Designing a minibinder for a DUF3489 domain-containing protein

The target is a protein containing DUF3489, a domain of unknown function. Its sequence: MKLTPSQTLLLNAAASHPQHVLTDFPSNLKGGALIKVLTSLGNEGLIRPHSKGPEGSTRFAITVAGLKAIGIEPPAKPKREGSKQSVLIDLMKRPEGATLPQMVEATGWQAHTVRGCMAGTLKKKLGLTIDSVKESGGERVYRVSPSSSLPTASAKTD

The starting binder has 84 residues: SNSAEEAEILAQDRENSKGFKEDVEKVRELVWNYQSGYDDKDYYKQELGEMLEIWFYMAEMTKMPEIRAYYREKHAEFKAILDQ

Predicted starting complex, target first:
């Protein structure tokens, strides 16, 4: 047992916080005592700086090591699938194209983020032509035009 | 007509902007994962970078100055973390 009750309390509270930050310290943990607890947790790699609080003070967040120290399983490692923008391009290159809900599902992005990606990254940065057609009673279907396929480093045309 | 098209563009811009504050909170989770140093840091850096790029273009495209300022503020905040 390497953690004091105060350390355990703080780490458990941070683990439950939506942003994993240490906040709402007990009234009996303030001033020099709080500084010592935070310093000890930081020296052991269980917390680290995260953001600024309302008064400019540093807020700390629990680390993966901190989660392990209190017996909480860290988040599962995500599988690598390539960029989300390339997922959208591949979907829209299919013969059937892609609907917005399909692109939302495939990326985990909200609809407005997918629209922003199409309008900004795909159209403005990459120069892709994206067409859409709304079918009767159905969703709008987006397609990348074949003539606007992504350029390669050695095959770019103007 | 131009006024009808302008109204549609503004409506889409407003709709797109409604989700941005929620996205900032989701990006804080990506930042935590990026900074934790335990898992696939390159994956979280890539996802954060893609989101920041989208915010950059959204700031360029929005017609609402207060939304543009918010996109640029948060883009700069998280870009600084990414560049560390």
């Amino acid at each position: 047992m390497k953690l004091t009750p105060s350390q355990t309390l703080l780490l458990n509270a941070a683990a439950s916080h939506p942003q994993h930050v240490l906040t709402d310290f007990p009234s009996n943990l303030k001033g020099g005592a709080l500084i010592k607890v935070l310093t000890s947790l930081g020296n052991e790699g269980l917390i680290r700086p995260h953001s600024k609080g309302p008064e400019g003070s540093t807020r700390f967040a629990i680390t993966v090591a901190g989660l392990k120290a209190i017996g909480i399983e860290p988040p599962a490692k995500p599988k690598r699938e390539g960029s989300k923008q390339s997922v959208l391009i591949d979907l829209m290159k299919r013969p059937e194209g892609a609907t917005l809900p399909q692109m939302v599902e495939a990326t985990g992005w909200q609809a407005h983020t997918v629209r922003g990606c199409m309008a900004g990254t795909l159209k403005k940065k990459l120069g892709l032509t994206i067409d859409s057609v709304k079918e009767s009673g159905g969703e709008r279907v987006y397609r990348v035009s074949p003539s606007s396929s992504l350029p390669t480093a050695s095959a770019k045309t103007d | 007509s131009n006024s009808a098209e302008e109204a549609e563009i503004l409506a889409q811009d407003r709709e797109n902007s409604k989700g941005f504050k929620e996205d900032v909170e989701k990006v804080r989770e990506l930042v935590w994962n990026y900074q934790s140093g335990y898992d696939d840091k390159d994956y979280y850096k890539q996802e954060l970078g893609e989101m920041l790029e989208i915010w950059f273009y959204m700031a360029e495209m929005t017609k609402m100055p207060e939304i543009r300022a918010y996109y640029r503020e948060k883009h700069a905040e998280f870009k600084a973390i990414l560049d560390q």

The site spans helices, loops and short strands, and includes the target's Trp109, Gly116 and Gly120, with polar and positively charged residues nearby. The binder meets it mainly with its first and second helices. All structures and outcomes here are computed predictions, not laboratory measurements. Each round makes replacements in the binder and compares the result with the best design so far.

1. Does leucine in place of Asp23, with aspartate in place of Glu25, leave affinity intact? No, predicted affinity drops sharply. In the first helix, Asp23 hydrogen-bonds to the target's Gln110, His112 and Thr113. Leucine's side chain cannot make these bonds and only grazes the last two residues. That loss is the likely cause, although position 25, which has no lasting contact, may contribute. The starting design stays.

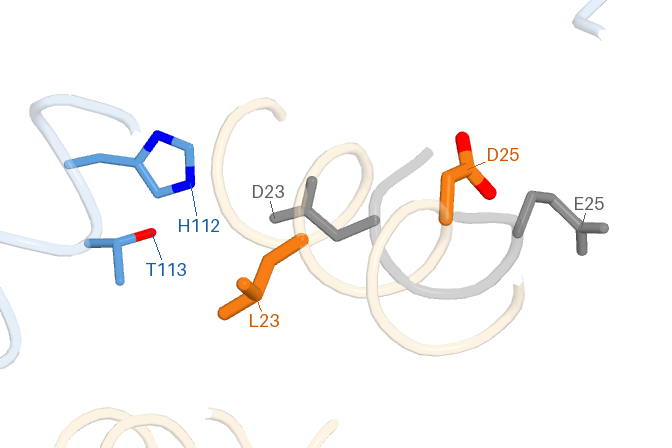
Leucine in place of Asp23 and aspartate in place of Glu25, with the old binder laid onto the new pose, old side chains gray, new ones orange and target His112 and Thr113 blue. Throughout, dashed lines are the polar contacts of just the one model drawn; the description keeps to bonds found in a majority of the models.

2. What effect do valine in place of Asn33 and leucine in place of Glu53 have? Predicted binding is about the same. Leu53 gives up a salt bridge to the target's Lys125 but rests against that residue and target Thr121, while Val33 gains contact with target Pro75. The new packing may offset the lost charge pair. Neither replacement is kept.

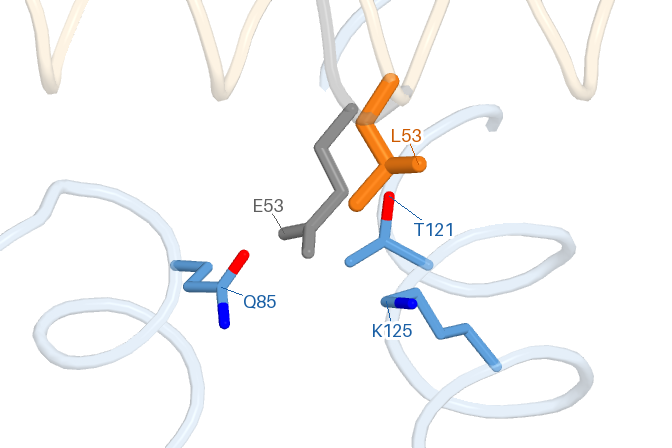
Leucine in place of Glu53, with target Thr121 and Lys125.

3. Do valine in place of Phe20 and asparagine in place of Ser36 improve recognition of the target? No, modelled recognition is essentially unaffected. Position 20 only brushes target His112 before and after, and position 36 likewise skims target Arg48, so little seems to be gained or lost. The starting design stands.

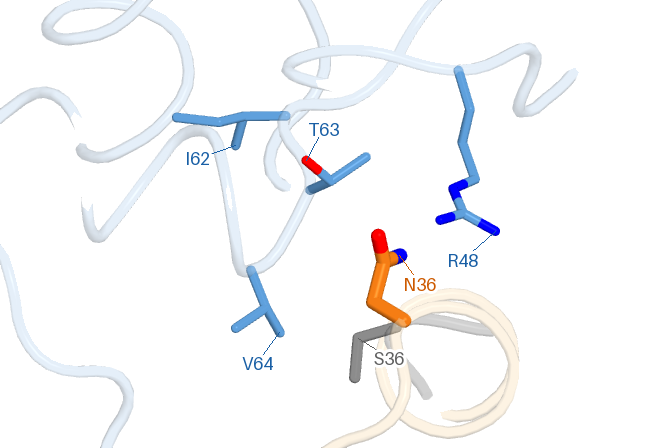
Asparagine in place of Ser36, with target Arg48, Thr63 and Val64.

4. What do leucine in place of Ile54 and serine in place of Met61 do to binding? They are predicted to impair it. In the second helix, Ile54 lies against target Trp109, Gly116 and Cys117, of which leucine keeps only Cys117. The small serine hardly reaches target Ala119, Gly120 and Lys124, which methionine covers, and the binder shifts. Either loss of packing could be responsible, and both replacements are discarded.

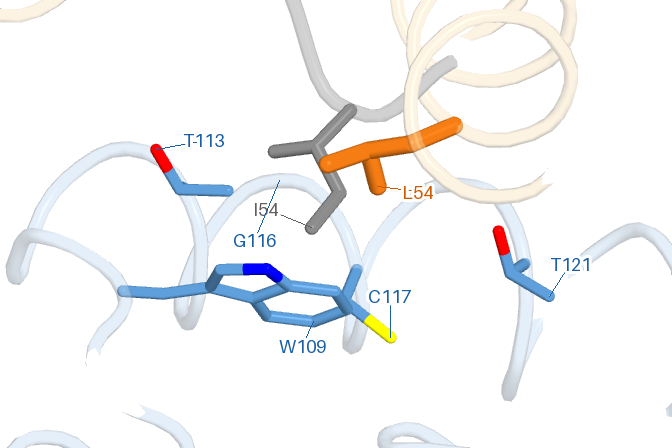
Leucine in place of Ile54, with target Trp109, Gly116 and Cys117.

5. Would glutamine in place of both Lys26 and Ile54 hurt the binder's grip? Yes, binding is expected to weaken. Position 26 remains at the fringe of target Gln110. Gln54 still meets target Trp109 and Cys117 but loses Gly116, as leucine does, which suggests that isoleucine's shape suits this spot. The binder's Asp23 also loses its bond to target Gln110. The variant is dropped.

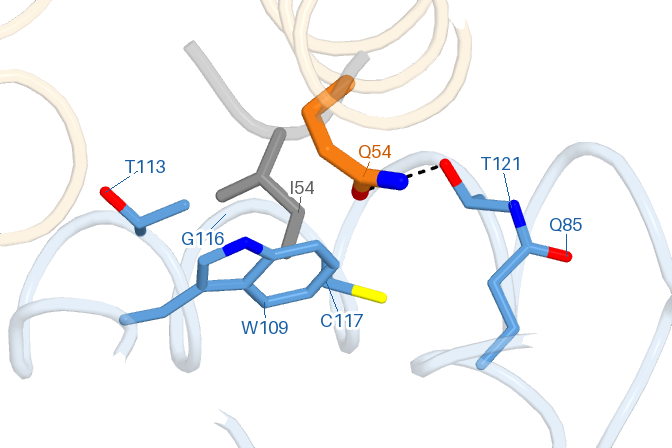
Glutamine in place of Ile54, with target Trp109, Gly116 and Cys117.

6. Imagine aspartate in place of Gln46 and tyrosine in place of Ile54: how would affinity compare? Predicted affinity is far lower. The variant has no reliable placement on the target, so its contacts cannot be read. Gln46 makes only glancing contact beforehand, which leaves a bulky ring at the closely packed position 54 as the likelier problem. Neither is kept.

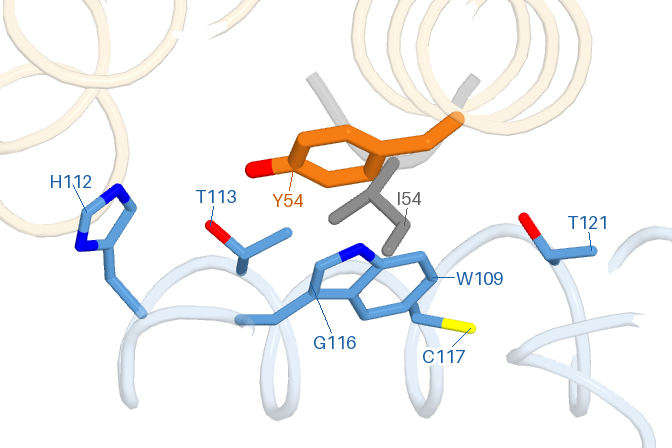
Tyrosine in place of Ile54, with target Trp109, Gly116 and Cys117.

7. Do glycine in place of Lys26 and proline in place of Arg28 leave affinity intact? No, computed affinity drops. The contacts do not explain this: position 26 loses only a faint touch on target Gln110, and Pro28 gains packing and a backbone hydrogen bond with target His50. Glycine and proline both tend to destabilize helices, which may be the cost here. The pair is set aside.

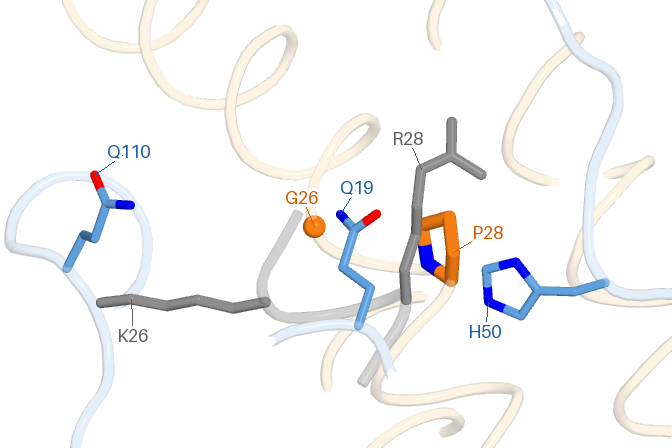
Proline in place of Arg28 and glycine in place of Lys26, with target Gln19, His50 and Gln110.

8. How do proline in place of Asp39 and isoleucine in place of Glu50 affect binding? The predicted effect is roughly neutral. Ile50 trades a hydrogen bond to the backbone of target Lys84 for packing against target Gln85 and Trp109. In the binder's loop, Pro39 picks up target Lys77, while binder Glu47 loses its salt bridge. Gains and losses appear to balance, and the starting design remains.

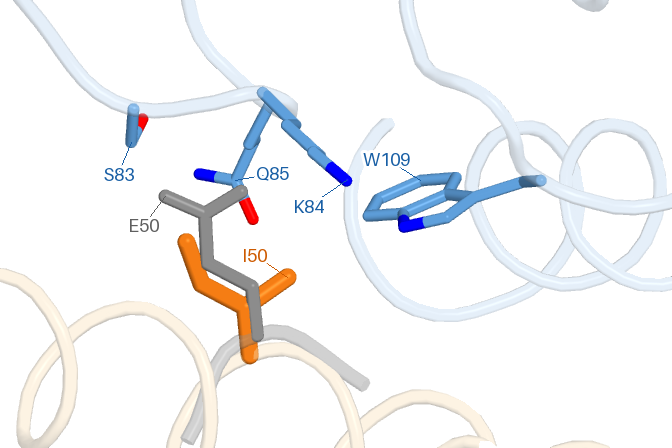
Isoleucine in place of Glu50, with target Lys84, Gln85 and Trp109.

9. Do tyrosine in place of Glu22 and aspartate in place of Glu25 improve recognition? No, predicted recognition worsens greatly, and no dependable binding arrangement emerges. The old contacts offer little explanation, since Glu22 scarcely meets target Gln110 and Glu25 has no regular partner. Aspartate's weaker preference for helices may play a part. Both are rejected.

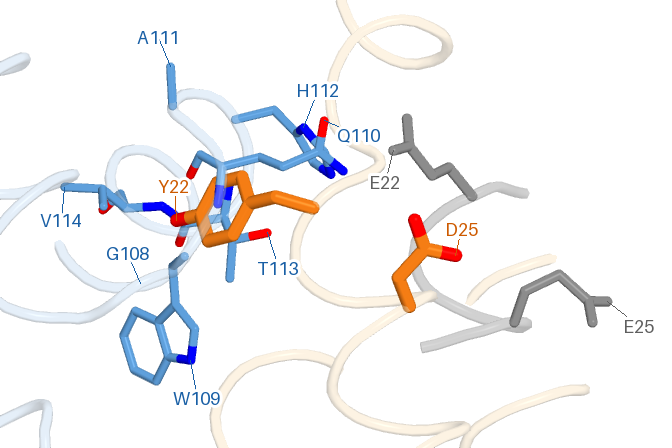
Tyrosine in place of Glu22 and aspartate in place of Glu25, laid onto the earlier pose, with target Gln110 and His112.

10. What happens to binding with histidine in place of Asp23 and phenylalanine in place of Glu50? It is predicted to suffer badly, and the binder cannot be placed with confidence. Both original acids make hydrogen bonds, Asp23 around target Thr113 and Glu50 to the backbone of target Lys84. Rings plausibly disrupt these, though their separate effects are unknown. Neither goes forward.

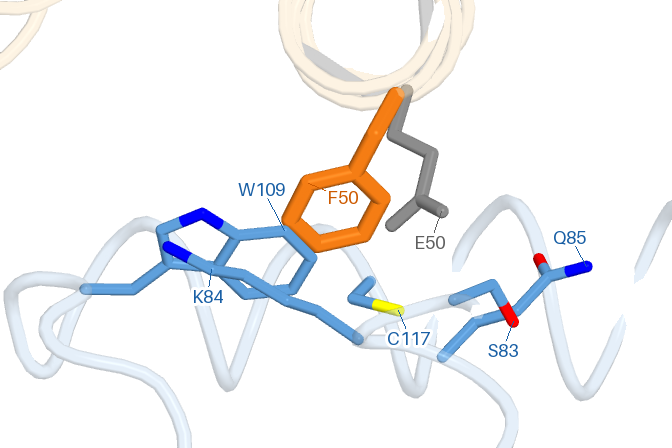
Phenylalanine in place of Glu50, laid onto the earlier pose, with target Ser83, Lys84 and Trp109.

11. Would tryptophan in place of Gln35 and leucine in place of Tyr44 hurt the binder's grip? No, they are predicted to improve it. Gln35 just grazes target Arg48, whereas tryptophan lies against it, and a broad aromatic ring is a good partner for arginine. Hydrogen bonds also appear from binder Trp32 and Ser36 to the backbones of target Pro49 and Val64, respectively, and from binder Tyr38 to target His20. Position 44 has no lasting contact but could act indirectly. This becomes the best design so far.

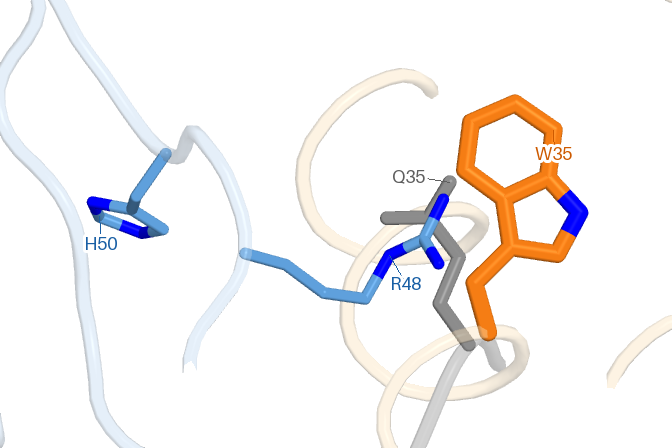
Tryptophan in place of Gln35, with target Arg48 and His50.

12. With leucine in place of Gln46 and threonine in place of Tyr57, how would affinity compare? Modelled affinity is much lower. Tyr57 spreads over target Gly120, Thr121, Lys124 and Lys125, while the shorter threonine reaches only Gly120. Leu46 exchanges a hydrogen bond to the backbone of target Gly82 for contact with target Arg80. Losing the ring probably matters, though it is not tested alone. Both are discarded.

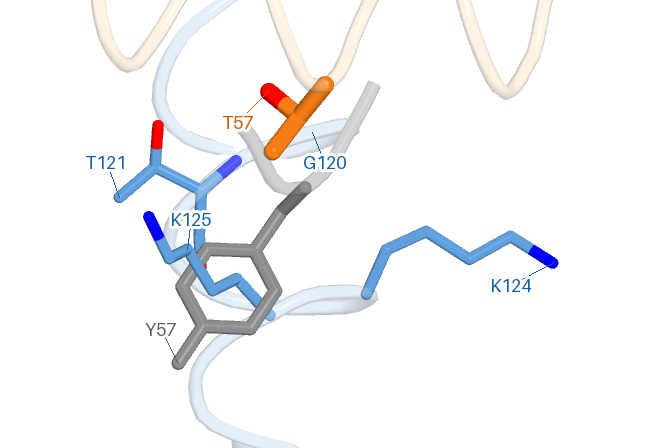
Threonine in place of Tyr57, with target Gly120, Thr121, Lys124 and Lys125.

13. Do phenylalanine in place of Asn2 and histidine in place of Asp23 leave affinity intact? No, predicted affinity falls. His23 leans on target Thr113 without reproducing aspartate's hydrogen bonds. Position 2 has no steady contact in either form, so those missing bonds are the likelier cause. The round 11 design stays.

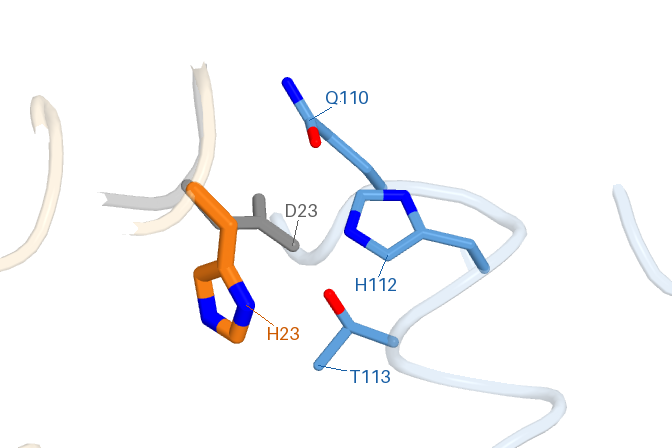
Histidine in place of Asp23, with target Gln110, His112 and Thr113.

14. What is the effect of alanine in place of both Gly19 and Ser36? It is favourable: predicted binding improves. Ala19 keeps a backbone hydrogen bond to target Gln110 and adds packing against target His112, although binder Asp23 loses its bond to that histidine. Ala36 preserves serine's contact with target Thr63 and its backbone bond with target Val64. The added packing and alanine's preference for helices may both help. Both replacements join the best design so far.

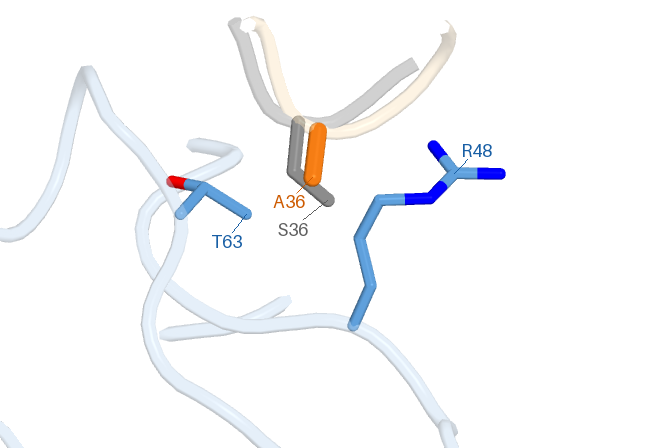
Alanine in place of Ser36, with target Arg48 and Thr63.

15. Do serine in place of Phe20 and tryptophan in place of Glu47 improve recognition? No, computed recognition is far worse, with no trustworthy placement of the binder. Tryptophan cannot keep Glu47's salt bridge to target Lys84. However, round 8 loses that bridge without evident harm, so tryptophan's bulk or an effect of serine on the binder's fold may matter more. Neither is kept.

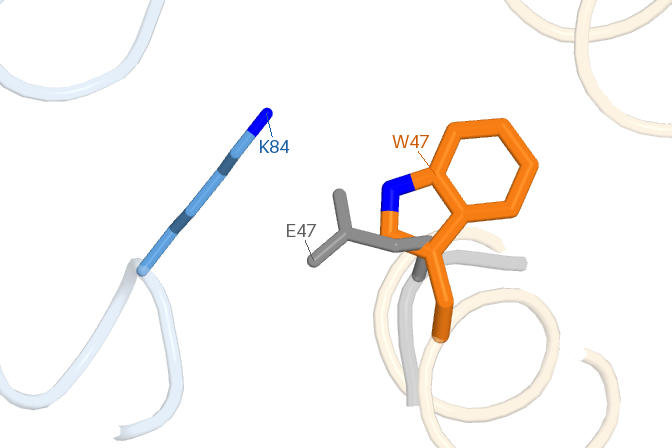
Tryptophan in place of Glu47, laid onto the earlier pose, with target Lys84.

16. What does aspartate in place of both Asn16 and Ala36 do to binding? It impairs it, in the prediction. Asp36 loses alanine's hold on target Thr63 and Val64, Asp16 only skims target His112 where asparagine rests against it, and the binder shifts. A charge may fit poorly at position 36, though either replacement could contribute. The round 14 design stays.

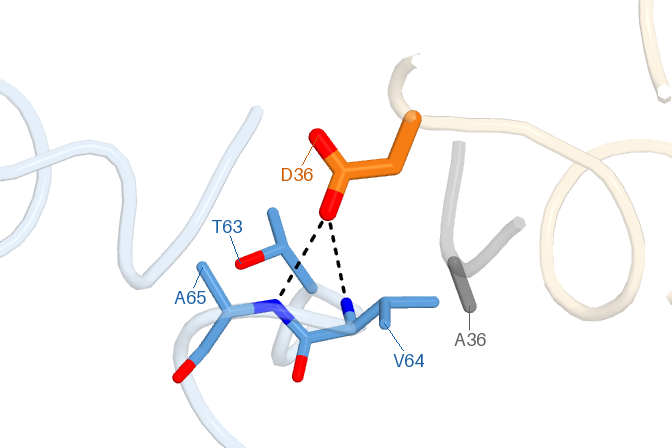
Aspartate in place of Ala36, with the old binder laid onto the new pose and target Thr63 and Val64 shown.

17. Would isoleucine in place of Glu50 and leucine in place of Tyr57 hurt the binder's grip? Yes, binding is expected to weaken greatly. Ile50 forfeits hydrogen bonds to the backbones of target Lys84 and Gln85, and Leu57 retains only target Gly120 of tyrosine's partners. Since Ile50 is tolerated in round 8, albeit in a different setting, suspicion falls mainly on the lost tyrosine. Both are dropped.

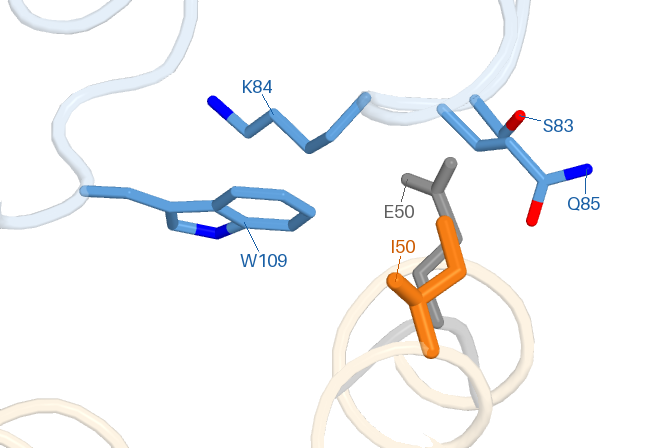
Isoleucine in place of Glu50, with target Lys84, Gln85 and Trp109.

18. Imagine aspartate in place of Asn16 and glutamate in place of Tyr38: how would affinity compare? Predicted affinity is far lower. From the binder's loop, Tyr38 nestles among target His20, Thr63, Val64, Leu67 and Pro75 and hydrogen-bonds to target His20 and the Ile62 backbone. Glutamate keeps only the Val64 contact and probably suits this partly nonpolar patch poorly. Asp16 gains a salt bridge to target Arg115, which does not rescue the pair. Neither is kept.

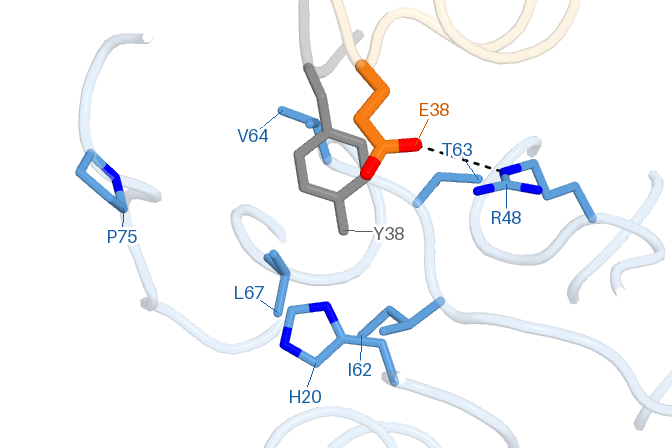
Glutamate in place of Tyr38, with target His20, Thr63, Val64, Leu67 and Pro75.

The best design overall comes from round 14 and is predicted to bind far better than the start. It carries alanine in place of Gly19 and Ser36, tryptophan in place of Gln35 and leucine in place of Tyr44.

Its sequence: SNSAEEAEILAQDRENSKAFKEDVEKVRELVWNYWAGYDDKDYLKQELGEMLEIWFYMAEMTKMPEIRAYYREKHAEFKAILDQ

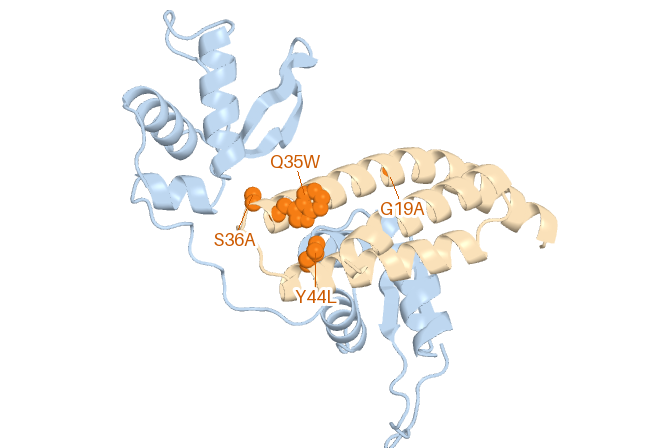
The whole final complex, with the target pale blue, the binder pale orange and side chains that differ from the start as orange spheres.

Because replacements come in pairs, the preferences of single positions are inferences. In the binder's first helix, the predictions favor aspartate at 23 for hydrogen bonds to target Gln110 and Thr113, tryptophan at 35 against target Arg48, and small, helix-friendly alanines at 19 and 36. In the loop, they favor tyrosine at 38, reaching the patch around target His20 and Val64.

In the second helix, they favor isoleucine at 54 over target Trp109, Gly116 and Cys117, tyrosine at 57 across target Gly120 and the nearby lysines, and probably a long nonpolar side chain at 61. The binder's glutamates at 47, 50 and 53 complement the target's lysines and backbone, although 50 and 53 appear able to trade polar bonds for packing.

The predictions disfavor variants that replace the binder's Asp23, reshape its Ile54, remove its rings at 38 or 57, or put a charge at 36 or a bulky ring at 47. They also argue for caution with glycine, proline or a new aspartate in the first helix, even at positions that hardly meet the target.